# Designing an antibody against a bacterial pathogenicity locus protein

The target is a bacterial protein annotated as "Pathogenicity locus".

Target sequence: MKMSEQSKKAILKNLQSLTNVGPAIAKKLYLIGIRTPEEAINADPEDLYRRLQEKLGCHVDRCVLYVFRGAKTGRPWPECSDKPKL

Starting antibody Fv, with its heavy chain (HC) and light chain (LC) each numbered sequentially: VH: QVQLVQSGAEVKKPGSSVKVSCKASGGSSNIYAISWVRQAPGQGLEWMGGIVLIFGTANYAQKFQGRVTITADESTSTAYMELSSLRSEDTAVYYCARTDSEYLLRGIRKYGPLDIWGQGTTVTVSS VL: QSALTQPASVSASPGQSITISCTGTSSDDDDLDGVSWYQQHPGKAPKLLIFDVKPASSGVSHRFSGSKSGNTASLTISGLQAEDEADYYCASEDLADRVVFGTGTKVTVL

In silico complex, binder last:
Amino acid sequence: MKMSEQSKKAILKNLQSLTNVGPAIAKKLYLIGIRTPEEAINADPEDLYRRLQEKLGCHVDRCVLYVFRGAKTGRPWPECSDKPKL
Amino acid sequence: QVQLVQSGAEVKKPGSSVKVSCKASGGSSNIYAISWVRQAPGQGLEWMGGIVLIFGTANYAQKFQGRVTITADESTSTAYMELSSLRSEDTAVYYCARTDSEYLLRGIRKYGPLDIWGQGTTVTVSS
Amino acid sequence: QSALTQPASVSASPGQSITISCTGTSSDDDDLDGVSWYQQHPGKAPKLLIFDVKPASSGVSHRFSGSKSGNTASLTISGLQAEDEADYYCASEDLADRVVFGTGTKVTVL
Repeated sequence: MKMSEQSKKAILKNLQSLTNVGPAIAKKLYLIGIRTPEEAINADPEDLYRRLQEKLGCHVDRCVLYVFRGAKTGRPWPECSDKPKL
Repeated sequence: QVQLVQSGAEVKKPGSSVKVSCKASGGSSNIYAISWVRQAPGQGLEWMGGIVLIFGTANYAQKFQGRVTITADESTSTAYMELSSLRSEDTAVYYCARTDSEYLLRGIRKYGPLDIWGQGTTVTVSS
Repeated sequence: QSALTQPASVSASPGQSITISCTGTSSDDDDLDGVSWYQQHPGKAPKLLIFDVKPASSGVSHRFSGSKSGNTASLTISGLQAEDEADYYCASEDLADRVVFGTGTKVTVL
């Protein structure tokens, strides 16, 4: 295992400390350049979602935006939809 | 426990559309994902797309983008898959299947693992 | 969206063990994680057996087990029985949350 791969595994594990963030979401954050929970919290969730779709070259389910909103605010992502309240 | 019940078999002409329903019953939450998977005779499984039922947000396999529309009616816990511009190669069994809310809520997976499957709906496209 | 590669068929006698491979495309940033395995008998819907090397439920026989290494996941069926004759599919998700099934493996019990 290269030194950068050991760092990547540690980064991915640390990102999973965020609310709503499991292995799949951590990989998405890493793909778009997020390396710390603080970076995710300080970013605009709309911008993260846009960057993810640009990086992948395809539509990503809008629920991922809700996940990014909840990670920023510490709220479960179903409470973070476009609807006024669940 | 959750059960998925699909609408009945369909015989269609080329160029038409088909809409298959998948009603979820049981369970204590509408926070889960429904996938649509088809299987042509003698062939393997092919994921077409999926939807998060409570929000109606959908995702599609690239092959079906533009021909498939997946929708949901939260009030009846029913998902729908509509495939347009049918061809003979669309003859298949169409399954709905769900991903449990635990995986979805924890951000582990969105459309897998598919732990409960509907009975399948046979769609035959012939002249 | 490319299918995951599986052998087309595997056969063995009752009591033997078989292993079915499931191979994706590897990259520096990508290990094959969270692979699901499905069993399908003729005329029936698929049944989930394994998620991420573990049985998906307590109702899955202990004769089924999963393993993974790099871009390859494997399903092992030990103590092969006649009822294990079926088609087997792996599946995973890409980064856009699209499901990719394997090409499928027909298991024949001799």

All structures and binding changes described here are computational predictions, and none has been checked by experiment.

## HC Lys110 to Phe

In the starting design, HC Lys110 in CDR-H3 lies against target Asp61 and forms a salt bridge with it. Replacing it with Phe increases predicted affinity, and this variant becomes the best design so far.

The ring packs against target Cys63, Val64, Val67 and Trp77, a largely nonpolar set of helical residues. HC Tyr111 now packs on target Asp61, while HC Arg106 loses a backbone hydrogen bond to target Gly22. Covering the nonpolar patch is probably worth more than the salt bridge, since charged groups pay a price for shedding water.

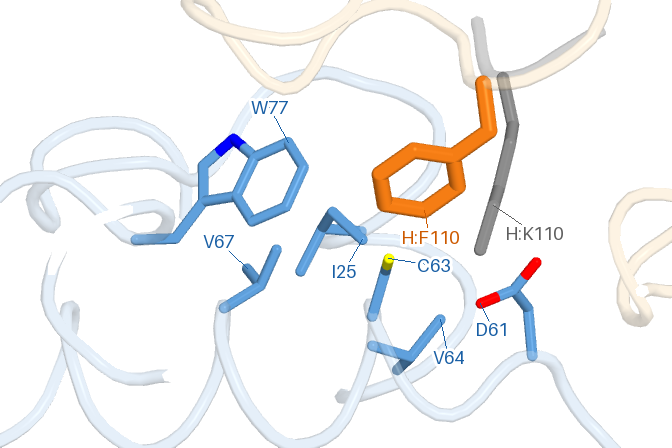
HC Lys110 to Phe, with the old side chain in gray, the new one in orange, and target residues including Asp61, Cys63, Val64, Val67 and Trp77 in blue. In every panel, a dashed line is a polar contact in that particular model; some don't hold up in repeat predictions, and the text doesn't count them.

## HC Leu105 to Val

HC Leu105, also in CDR-H3, rests on target Pro78. With Val in its place, predicted affinity is essentially unchanged, so Leu stays.

The shorter residue gives up the proline contact and makes a backbone hydrogen bond to target Trp77. The two may roughly offset each other.

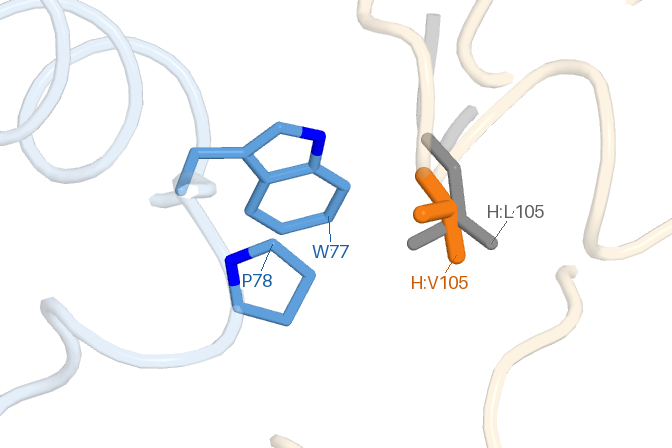
HC Leu105 to Val, beside target Trp77 and Pro78.

## LC Leu95 to Ser

In CDR-L3, LC Leu95 packs against target Lys27 and Leu56 and has a backbone hydrogen bond to target Lys28. Predicted affinity decreases sharply on substitution to Ser, and the variant is discarded.

The hydrogen bond survives, but the packing disappears. New contacts elsewhere (HC Tyr32 with target Trp77, HC Leu104 with target Pro78, LC Asp33 with target Pro23) do not compensate. A small polar side chain is probably unable to cover the target's leucine and the hydrocarbon stem of its lysine.

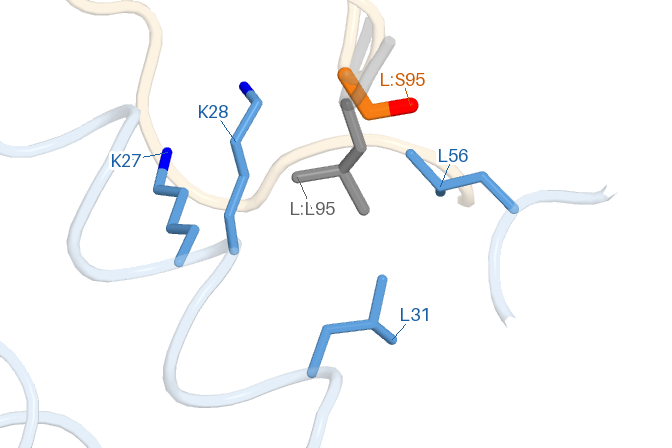
LC Leu95 to Ser, with target Lys27, Lys28, Leu31 and Leu56.

## HC Phe110 to Asn

HC Phe110 sits against target Cys63, Val64, Val67 and Trp77. Changing it to Asn decreases predicted affinity, so Phe is retained.

Asn only grazes target Asp61 and Cys63. HC Thr57 gains packing on target Arg62, but LC Leu95 loses its contact with target Leu56. The amide seems too short and too polar to stand in for the ring.

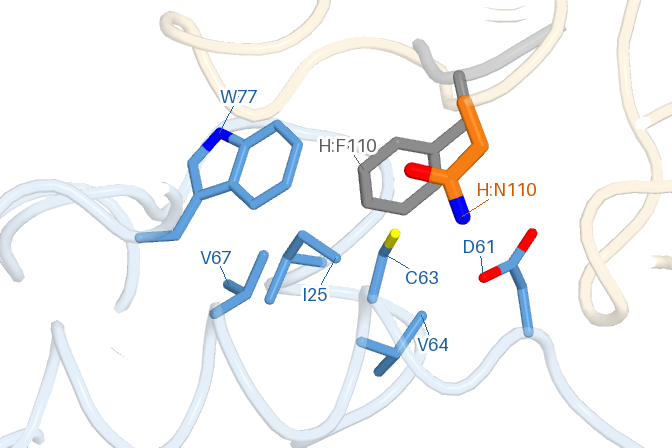
HC Phe110 to Asn, near target Asp61, Cys63, Val64, Val67 and Trp77.

## HC Phe110 to Asp

This variant exchanges the same ring, on the same nonpolar patch, for Asp. The result is a large decrease in predicted affinity, and Phe again stays.

The packing is gone, and the new carboxylate lies close to target Asp61. HC Ile54 also loses a backbone hydrogen bond to target Lys83, and HC Tyr111 no longer packs on target Asp61. Asp and Asn are similar in size, so repulsion between like charges is a likely reason for the heavier penalty here.

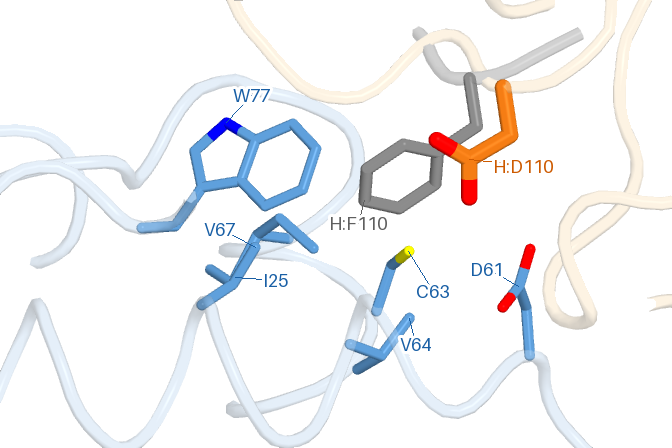
HC Phe110 to Asp, shown with target Asp61, Cys63, Val64, Val67 and Trp77.

## HC Ala58 to Thr

HC Ala58 in CDR-H2 makes only glancing contact with His59 and Asp61 in a loop of the target. Predicted affinity increases with Thr, and the substitution joins HC Phe110 in the best design so far.

Thr58 forms backbone hydrogen bonds with both loop residues, and its neighbor HC Thr57 packs on target Arg62. Thr is branched at its beta carbon and favors an extended backbone, which may help align this stretch with the target loop.

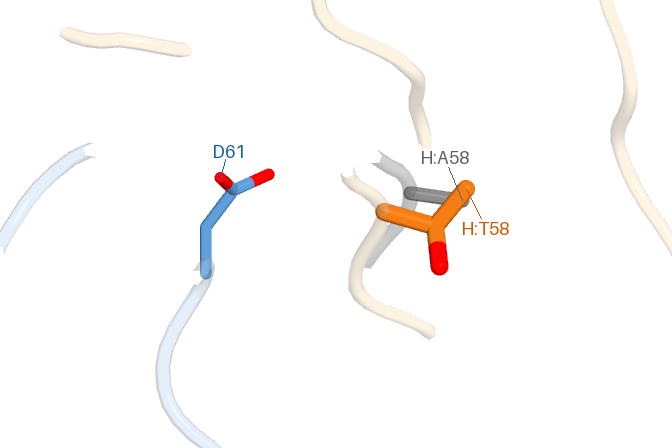
HC Ala58 to Thr, next to target Asp61.

## HC Phe110 to Tyr

In the updated design, HC Phe110 contacts target Ile25, Cys63, Val64 and Val67. Tyr adds just a hydroxyl to the ring. Predicted affinity decreases, and the substitution is not kept.

Tyr packs on target Ala24 in place of the former partners. Target Asp61 also loses its backbone hydrogen bond with HC Thr58 and its packing with HC Tyr111. The patch may have no room or polar partner for the hydroxyl, so an aromatic ring alone appears insufficient.

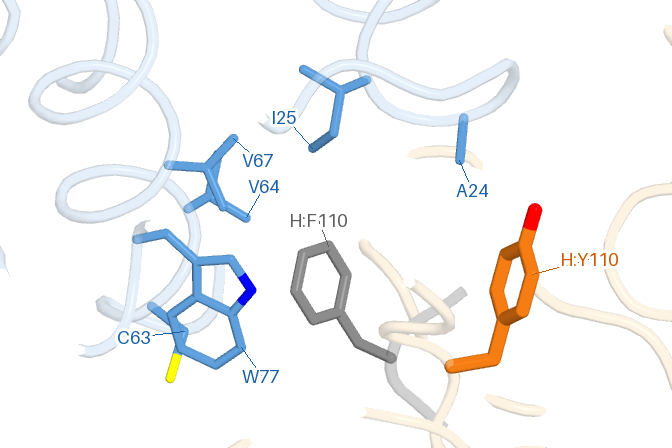
HC Phe110 to Tyr, among target Ala24, Ile25, Cys63, Val64, Val67 and Trp77.

## HC Ile108 to Val

HC Ile108 in CDR-H3 brushes target Gly22 and Ala24. Shortening it to Val leaves predicted affinity about where it was, and Ile remains.

Val packs against target Asn20, Ile25 and Val67. In addition, HC Thr57 packs on target Cys63, and framework residue HC Glu74 forms a salt bridge with target Lys83. These contacts do not explain the flat result, a reminder that more contacts need not mean tighter predicted binding.

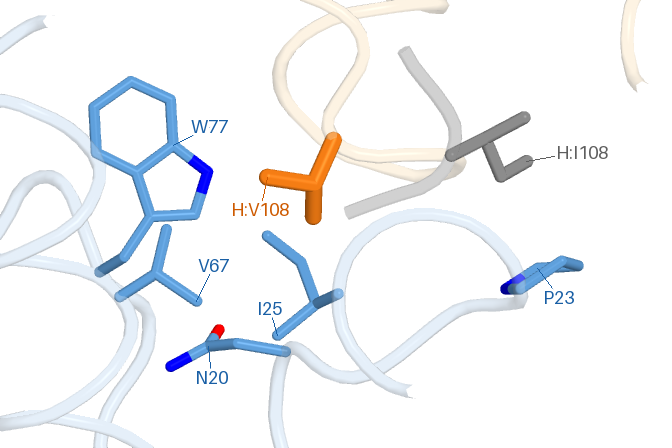
HC Ile108 to Val, with target Asn20, Pro23, Ile25, Val67 and Trp77.

## LC Asp30 to Asn

LC Asp30 in CDR-L1 has a backbone hydrogen bond to target Lys27. Swapping it for neutral Asn has little effect on predicted affinity and is not carried forward.

Asn makes no consistent contact with the target, which suggests that neither the hydrogen bond nor this particular charge contributes much.

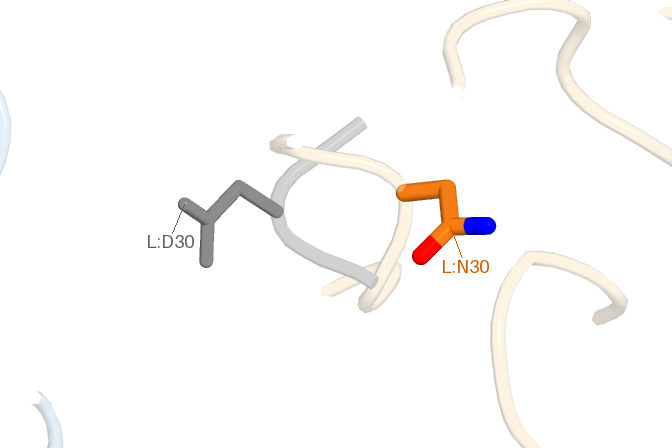
LC Asp30 to Asn, with the old binder overlaid on the new pose and no target residue near enough to draw.

## HC Tyr111 to Val

HC Tyr111 in CDR-H3 both packs against target Asp61 and hydrogen bonds to it. When it becomes Val, predicted affinity decreases, so Tyr is kept.

Val has no lasting contact with the target. HC Thr57 also loses its packing on target Arg62, as does HC Leu105 on target Pro78. Tyr probably suits this spot because it has both the reach to meet the carboxylate and a hydroxyl to donate a hydrogen bond, and Val has neither.

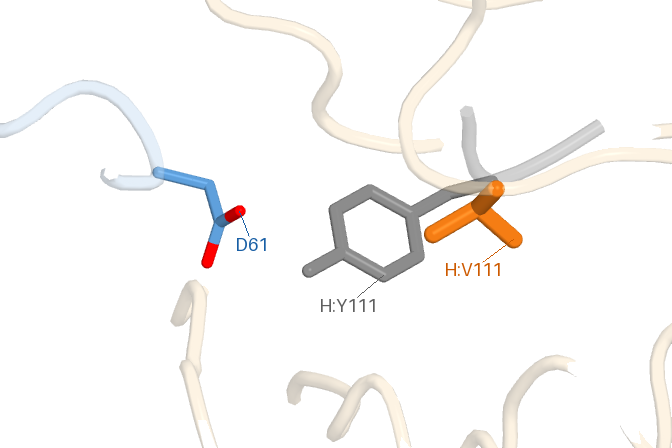
HC Tyr111 to Val, beside target Asp61.

## HC Gly107 to Ser

HC Gly107 in CDR-H3 lightly touches target Asn20, Gly22 and Ile25. Predicted affinity holds steady with Ser, and the best design so far is unaltered.

Ser forms no persistent target contact. The loop appears to tolerate a side chain here, although this one brings no evident benefit.

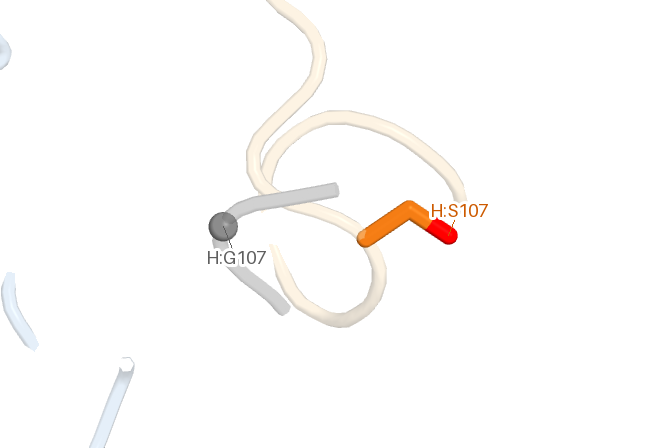
HC Gly107 to Ser, with the old binder superimposed on the new pose and no target residue within drawing range.

## HC Phe55 to Asn

HC Phe55 in CDR-H2 spreads across target Tyr66, Trp77, Pro78 and Ser81. Replacing it with Asn produces no clear change in predicted affinity, and Phe stays.

Only the packing on target Tyr66 remains, so the contacts do not account for this tolerance. The same substitution is costly at HC position 110, which shows that well-packed rings can differ in importance.

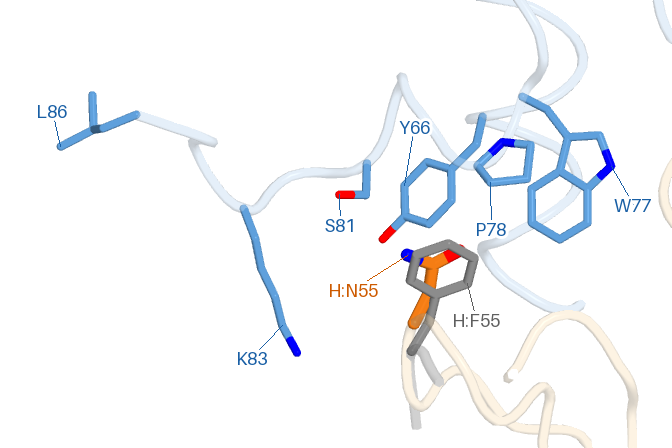
HC Phe55 to Asn, with target Tyr66, Trp77, Pro78, Ser81, Lys83 and Leu86.

## HC Gly107 to Asn

HC Gly107, still just skimming target Asn20, Gly22 and Ile25, now becomes Asn. Predicted affinity increases, making this variant the best design so far.

Like Ser, Asn has no stable contact with the target. HC Thr57 gains packing on target Cys63, but it also does so in the HC Val108 variant without benefit, so the contacts leave the gain unexplained. Asn adopts glycine-like turn conformations more readily than Ser does, and it may help shape the loop.

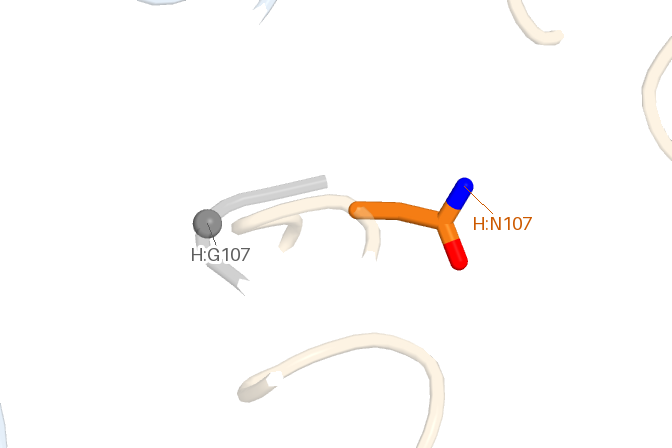
HC Gly107 to Asn, with the old binder laid over the new pose and no target residue close enough to show.

## LC Ala96 to Val

LC Ala96 in CDR-L3 sits in faint contact with target Leu56, Cys58, His59 and Val60. Enlarging it to Val decreases predicted affinity steeply, and Ala is retained.

Val does pack on target Leu56 and Cys58. However, LC Arg98 loses its packing on target Cys58, HC Ile108 its packing on target Val67, and HC Thr58 its backbone hydrogen bond to target Asp61. Losses in both chains suggest that the branched side chain acts as a wedge in a tight space.

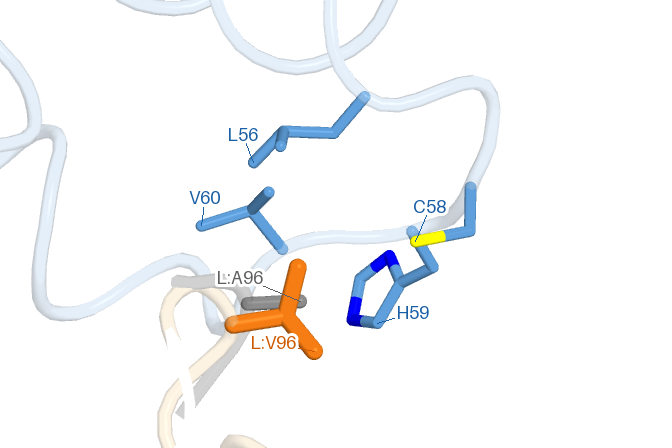
LC Ala96 to Val, against target Leu56, Cys58, His59 and Val60.

## LC Asp29 to Glu

In the best design so far, LC Asp29 in CDR-L1 has no regular contact with the target. Lengthening it to Glu makes little difference to predicted affinity, so Asp stays.

Glu just reaches target Lys8, probably too loosely for the opposite charges to add much.

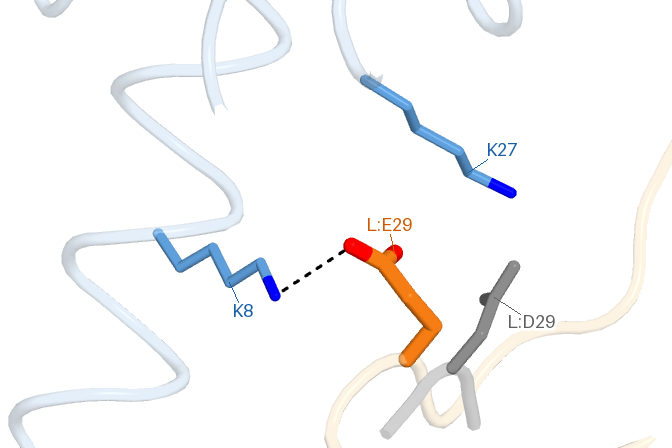
LC Asp29 to Glu, near target Lys8 and Lys27.

## The final design

The best design overall carries three substitutions: HC Ala58 to Thr, HC Gly107 to Asn and HC Lys110 to Phe. Its predicted affinity shows a large increase over the starting design, and its interface is modelled with confidence.

Final sequence: VH: QVQLVQSGAEVKKPGSSVKVSCKASGGSSNIYAISWVRQAPGQGLEWMGGIVLIFGTTNYAQKFQGRVTITADESTSTAYMELSSLRSEDTAVYYCARTDSEYLLRNIRFYGPLDIWGQGTTVTVSS VL: QSALTQPASVSASPGQSITISCTGTSSDDDDLDGVSWYQQHPGKAPKLLIFDVKPASSGVSHRFSGSKSGNTASLTISGLQAEDEADYYCASEDLADRVVFGTGTKVTVL

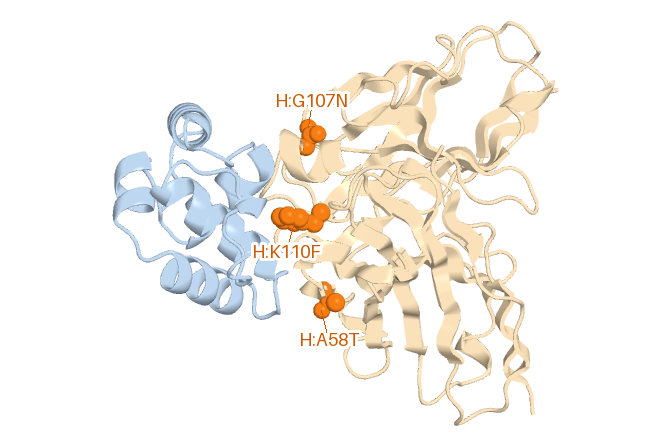
The final complex, with the target in pale blue, the binder in pale orange and the side chains that differ from the start as orange spheres.

## What this target wants from a binder

The predictions favor nonpolar cover for the target patch around Cys63, Val64, Val67 and Trp77. Phe at HC position 110 does this better than Lys, Asn or Tyr, and Asp is especially unfavorable, probably because target Asp61 is so close. The target loop bearing Asp61 is best met with hydrogen bonds, from HC Tyr111 and through backbone bonding at HC Thr58.

In the light chain, the predictions favor a sizable hydrophobic residue, Leu, at position 95 against target Lys27 and Leu56, with a small Ala beside it at position 96. Shrinking the first to Ser or enlarging the second to Val carries a heavy predicted cost. LC Asp33 and Asp97 form salt bridges with target Lys27 and Lys28, although no variant tests their importance.

Asn is favored at HC position 107, possibly through loop shape. The substitutions tried at HC positions 55, 105 and 108 and LC positions 29 and 30 leave predicted affinity much the same, so these appear to be the more forgiving sites.